Mutations in a minibinder against a Strongyloidea Timeless N-terminal domain-containing protein

The starting design was a 64-residue minibinder that laid two helices against a Timeless N-terminal domain-containing protein from Strongyloidea. All structures and effects on binding are computed predictions, not measurements.

Target sequence: MLSVSDKMEVIVQGTISALGYLEDGVYYQEPDCFETIRDLIRFLRTDSRNLLARKICGERNIIVNDLIPIIKSDNLKEKMFDITLRLLANLTQPAIVSLQGKQPEDRDEWQTFWLLEENLRRAKLAFADVRFFAVLKEKLEKYFLHTVSHSFLQLFIGHLHLHC

Starting design: MKKREERLKRLEKIFEKVEKLIELLEKKAKKSSDSSSEGDEEELRILLNLYKILKRSLKRKKKK

Co-folded model of the target and the binder:
Amino acid sequence: MLSVSDKMEVIVQGTISALGYLEDGVYYQEPDCFETIRDLIRFLRTDSRNLLARKICGERNIIVNDLIPIIKSDNLKEKMFDITLRLLANLTQPAIVSLQGKQPEDRDEWQTFWLLEENLRRAKLAFADVRFFAVLKEKLEKYFLHTVSHSFLQLFIGHLHLHC
Amino acid sequence: MKKREERLKRLEKIFEKVEKLIELLEKKAKKSSDSSSEGDEEELRILLNLYKILKRSLKRKKKK
Repeated sequence: MLSVSDKMEVIVQGTISALGYLEDGVYYQEPDCFETIRDLIRFLRTDSRNLLARKICGERNIIVNDLIPIIKSDNLKEKMFDITLRLLANLTQPAIVSLQGKQPEDRDEWQTFWLLEENLRRAKLAFADVRFFAVLKEKLEKYFLHTVSHSFLQLFIGHLHLHC
Repeated sequence: MKKREERLKRLEKIFEKVEKLIELLEKKAKKSSDSSSEGDEEELRILLNLYKILKRSLKRKKKK
């Protein structure tokens, strides 16, 4: 019988496997990458107090292995940029915000809290290493000139900057 | 070449786990008369869509 943890592992790892892969510095998006990210965001919302899904995403390092490479891709469509930023904002939410200001109650919650904070620290280092916010600014300026109010994207980028 | 084969094997293994999980959840729904929560329904919806996505991915990769 599968535990709740095993169930979460299957769903999250399955979703991660459907994003794409990084090989020799090039990221190969799966055709269903947009839908996959959208579903992962929805899943993370149903799990707002359950830190396990975010923990697994951090353990698989999808920010470094998938999301940063997607954002850096040439000819990235605006809808992919937007939805990838939304996932990034969700995954870089500080652990205390995920707990709604409540302290962890048991040893497992404390362990998950510290893993989430370590994942955030690693994400911050990766953002600095690849000058990620410069990449974001460049992409936002490009999309702003062609389409659509980016006020929502500016809020997401502000969220990432504030919390990372 | 070996990396592609390993990725395909991993994808097949994940797909099998997703199939088993769907079967388990469908069994539990039959046994339990408890109404599922909104979270459980959305979870199952996401899982069923994940099944479809992985099946398409496997089809593409097995063609070549």

On the binder's first helix, I14, K17, L21 and L24 rested against target Q13, V10, K7 and L2. On the second, I46 and L50 covered target F43, I11 and G14, while R56, R60 and K61 formed salt bridges with an acidic patch comprising target E30, D32 and E35. Below, target residues are always marked as such, and all others are the binder's.

The first mutant combined K17T and L54S. K17 had lain against target V10, and L54 had grazed target G14 and A18. The substitutions were predicted to reduce affinity sharply, and no reliable pose emerged. Both shortened a side chain and may have removed nonpolar cover from the target helix.

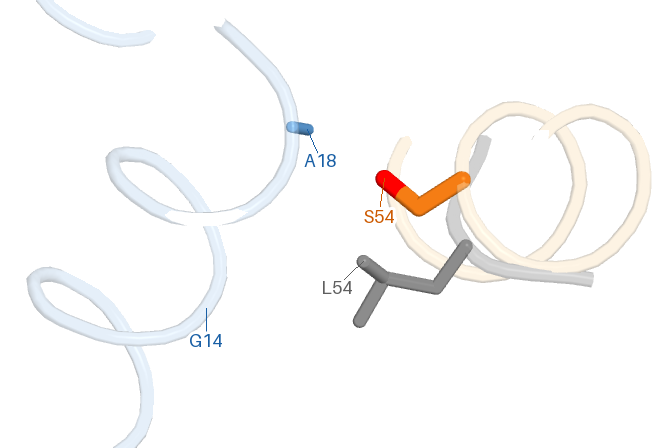
L54S near target G14 and A18, overlaid on the earlier pose, with the old side chain gray, the new one orange and target residues blue. Throughout, dashed lines are the polar contacts of just the one model drawn; only those that persist from model to model count as bonds in the text.

K20A and S57R changed a lysine without steady target contact and a serine hydrogen-bonded to target E30. The model expected binding to rise, and this mutant became the running best. In a shifted pose, R57 formed a salt bridge with target E30, hydrogen-bonded to the backbone of target S17 and G20, and lay against target G20 and Y21. E42 gained a salt bridge to target R42, while N49 lost its hydrogen bonds. Arginine's reach and charge plausibly helped, although K20A was not tested separately.

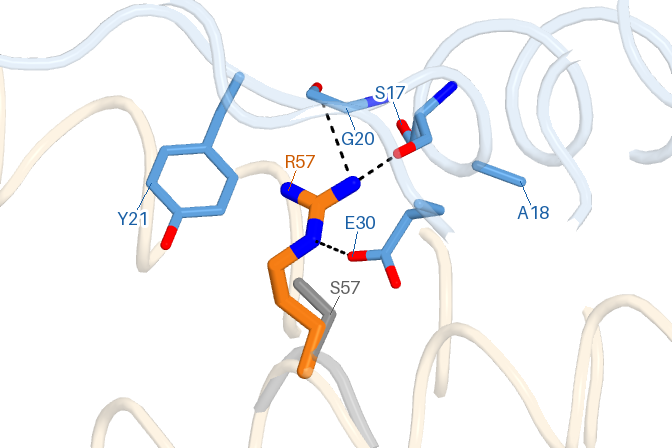
S57R with target S17, G20, Y21 and E30, the old binder overlaid on the new pose.

D40Q and R60Y replaced a marginal contact with target K7 and a salt bridge to target E30. Predicted affinity was essentially unchanged, and the running best stood. Q40 made no steady contact, and Y60 only brushed target Y21. The lost bridge may have been dispensable because R57 also engaged target E30.

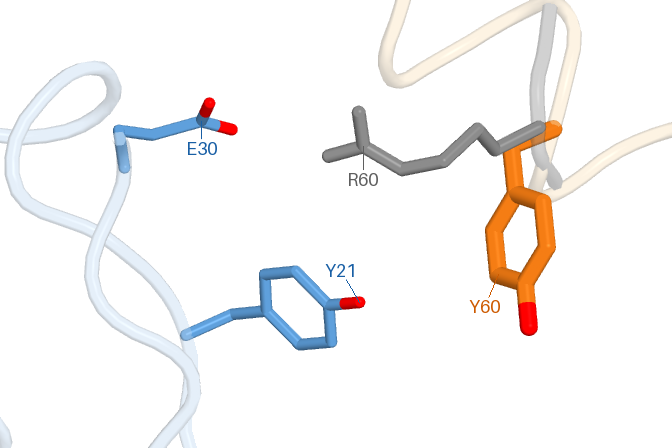
R60Y with target Y21 and E30.

I14L and I46E altered isoleucines that sat against target Q13 and F43, respectively. The pair was predicted to weaken binding greatly, leaving no dependable pose. A carboxylate beside a phenylalanine is a likely liability, though the change of shape at position 14 may also have mattered.

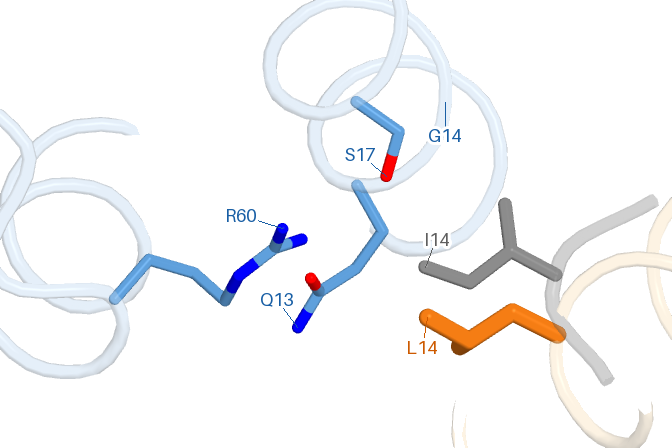
I14L near target Q13, G14 and S17, overlaid on the earlier pose.

The next mutant carried E43M and L50N. E43 had paired with target K7 and touched target I11, while L50 lay on target G14 and T15. The model expected stronger binding, and both mutations entered the running best. M43 gave up the salt bridge but stayed on target I11, which I46 now also reached. N50 remained against target G14 and added a hydrogen bond to target T15. Nonpolar cover for the isoleucine and a polar partner for the threonine could each explain the gain.

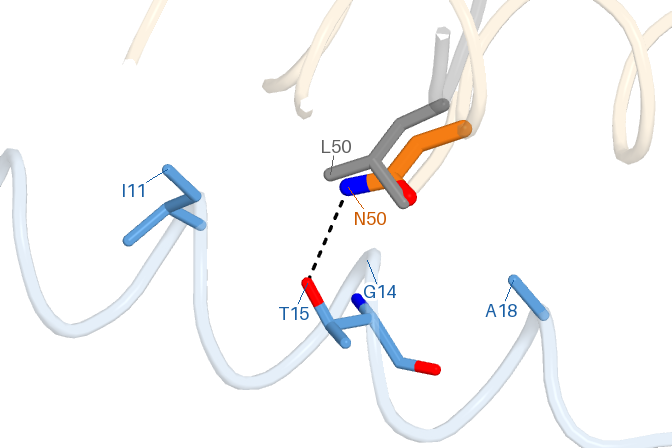
L50N with target I11, G14, T15 and A18.

L24S and I53R changed residues resting on target L2 and on target A18 and E30, respectively. Predicted affinity fell steeply. R53 still touched target A18, and gained a salt bridge to target D32 and a hydrogen bond to target T36. However, S24 lost steady contact, I46 left target I11, and R57 lost its bridge to target E30. The new polar contacts apparently did not compensate.

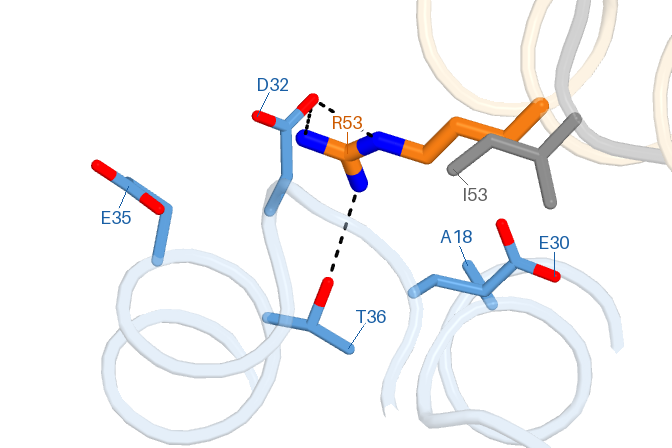
I53R with target A18, E30, D32 and T36.

I14T and L21A shrank two first-helix residues, one lying on target Q13 and the other on target K7 and V10. The substitutions markedly reduced predicted affinity. Both new side chains only skimmed the target, and I46 lost contact with target I11, suggesting that the smaller residues left the interface underfilled.

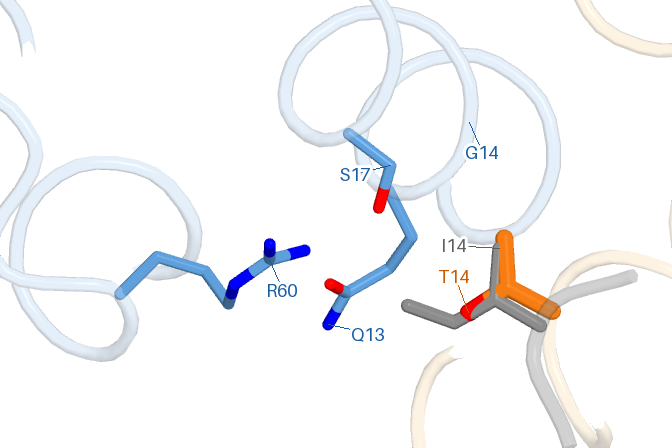
I14T with target Q13, G14 and S17.

E42V was paired with I53R. E42 had bridged to target R42 while lying near the like-charged target D39, and I53 had covered target A18. The model expected binding to fall substantially and gave no trustworthy pose. Losing the bridge while placing a long, charged residue over a small nonpolar one may have been responsible.

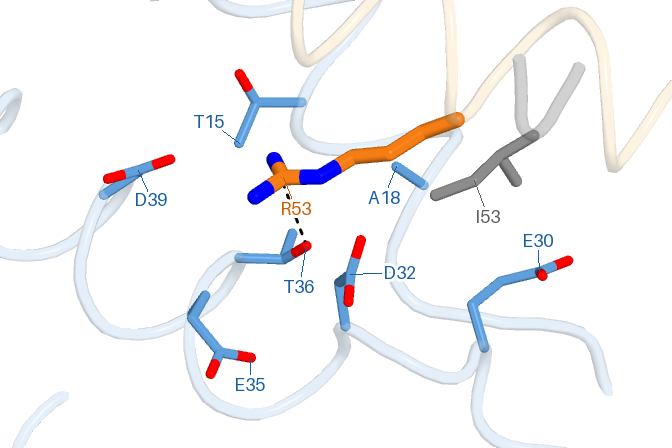
I53R with target A18, E30, D32 and E35.

Another mutant joined R45D, at a position without steady target contact, to I53R at the target A18 site. Predicted affinity was much reduced, with no convincing pose. The recurrence cast suspicion on R53, although an aspartate at position 45 could also have destabilized the helix.

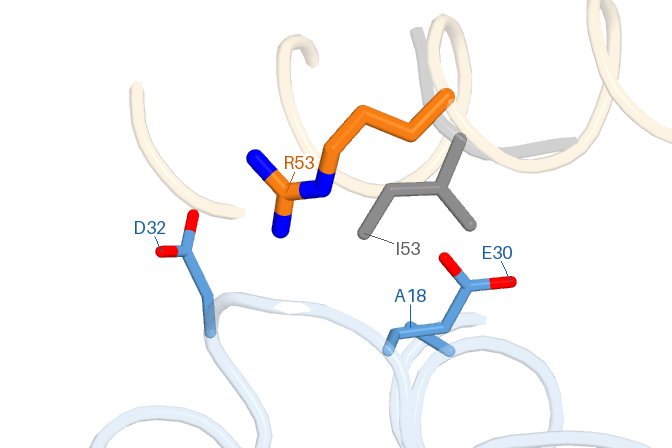
I53R near target A18, E30 and D32, overlaid on the earlier pose.

L11R and L24V replaced a leucine at the fringe of target S17 and another against target L2. The substitutions were predicted to lower affinity considerably. R11 merely grazed target Y21, and V24, like S24, made no steady contact. Leucine's length may be needed to reach target L2.

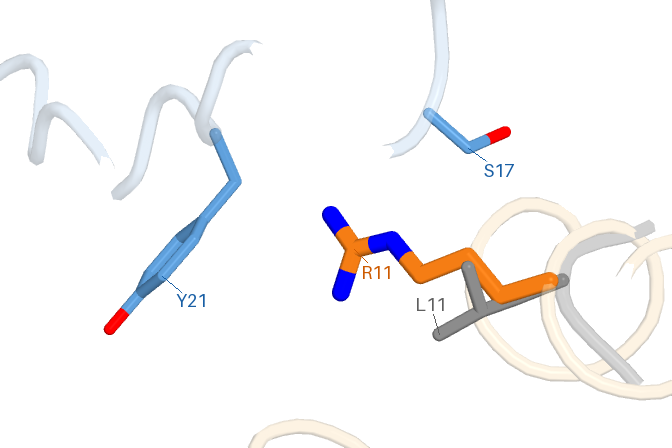
L11R with target S17 and Y21.

R7L and L24S changed a slight contact with target L22 and, again, the leucine on target L2. The model expected much weaker binding. Neither new residue held a contact, R10 came away from target R60, and R56 lost a salt bridge to target E30. Shortening L24 may have loosened the wider interface, though R7L could have contributed.

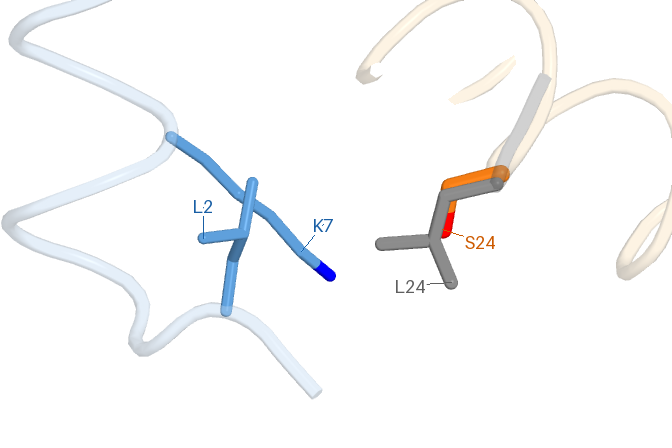
L24S with target L2 and K7.

E42K and R57E reversed the charges of residues paired with target R42 and E30, respectively. Predicted affinity dropped sharply, and no pose was credible. Each new side chain would have faced a like charge, making repulsion a likely cause. Glutamate also could not donate R57's hydrogen bond to the target S17 backbone.

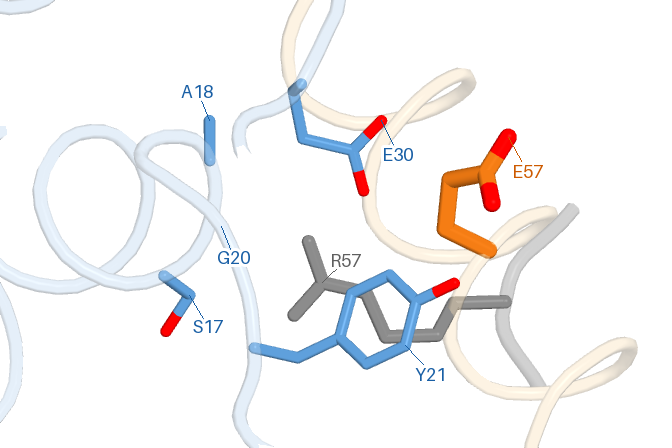
R57E near target S17, Y21 and E30, overlaid on the earlier pose.

L21A and I53R together altered the packing on target K7 and V10 and on target A18 and E30. The pair greatly reduced predicted affinity and yielded no reliable pose. Removing a fitted hydrophobic residue from each helix may have weakened both sides of the interface.

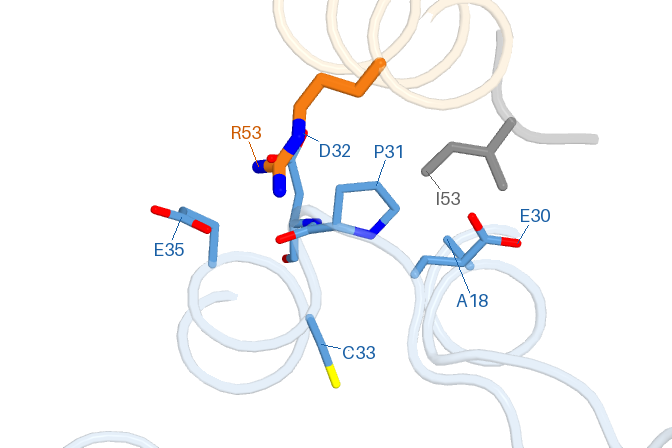
I53R near target A18, E30 and D32, overlaid on the earlier pose.

K17P and I53T replaced the lysine on target V10 and the isoleucine on target A18 and E30. The model expected a large loss of binding, and the pose was uncertain. Proline probably disrupted the first helix, while threonine kept isoleucine's branching but offered less nonpolar surface.

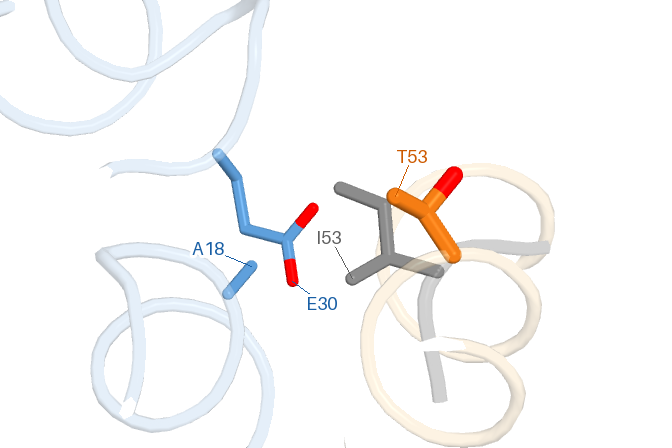
I53T near target A18 and E30, overlaid on the earlier pose.

L11M and I53L were conservative changes to residues that brushed target S17 and covered target A18 and E30, respectively. Predicted affinity was much lower. The pose shifted, neither new residue made steady contact, and R56 and R57 both lost their bridges to target E30. Position 53 may require isoleucine's particular shape, although L11M was not excluded as a cause.

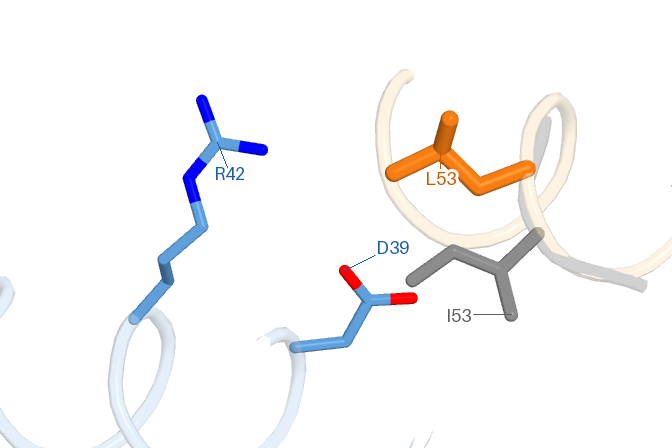
I53L with target D39 and R42, the old binder overlaid on the new pose.

R4K and L47F changed a salt bridge to target E23 and a contact with target I11. The substitutions were predicted to reduce affinity severely, with no dependable pose. The aromatic ring may have crowded target I11, or the shorter lysine may have paired less well with target E23.

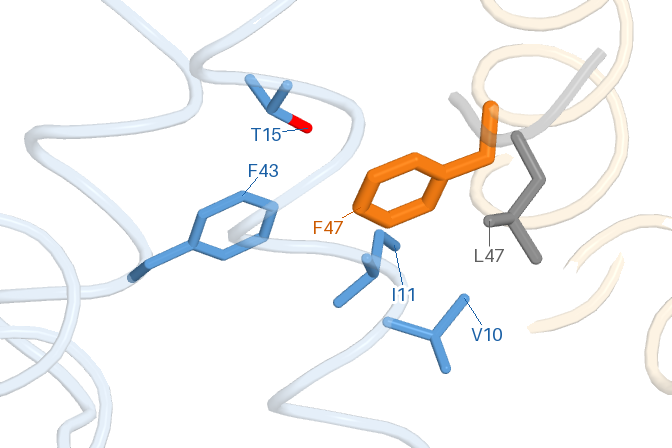
L47F near target V10, I11 and F43, overlaid on the earlier pose.

The best design overall carried K20A, E43M, L50N and S57R. It was predicted to bind better than the starting design, with a confidently modelled interface.

Final design: MKKREERLKRLEKIFEKVEALIELLEKKAKKSSDSSSEGDEEMLRILLNNYKILKRRLKRKKKK

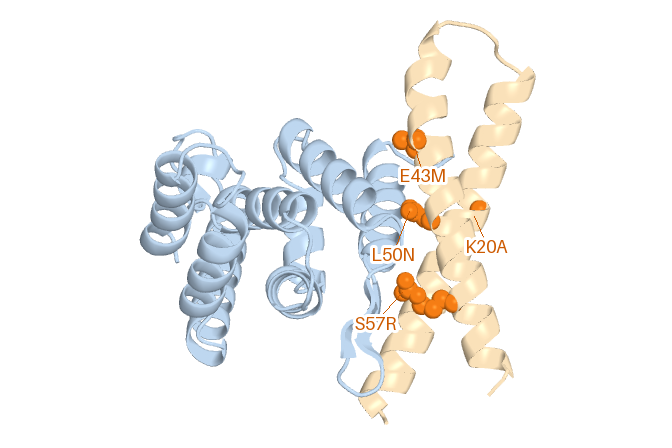
The final complex, with the target pale blue, the binder pale orange and side chains that differ from the start as orange spheres.

Because mutations came in pairs, preferences at single positions remain inferences. The predictions favored a well-filled nonpolar core, with M43, I46 and L47 around target I11, I14 against target Q13, the aliphatic stem of K17 and the side chain of L21 on target V10, L24 reaching target L2, and I53 on target A18. Beside this core, they favored a compact hydrogen-bonding residue at position 50 for target T15, and arginine at position 57 to span target E30 and the target S17 backbone. R56, R4 and E42 supplied complementary charges for target E30, E23 and R42, whereas positions 40 and 60 tolerated change.

The predictions argued against shortening L21 or L24, replacing I53 even with leucine, putting an acid beside target F43, enlarging L47, introducing proline into the first helix, and reversing the charges at positions 42 and 57.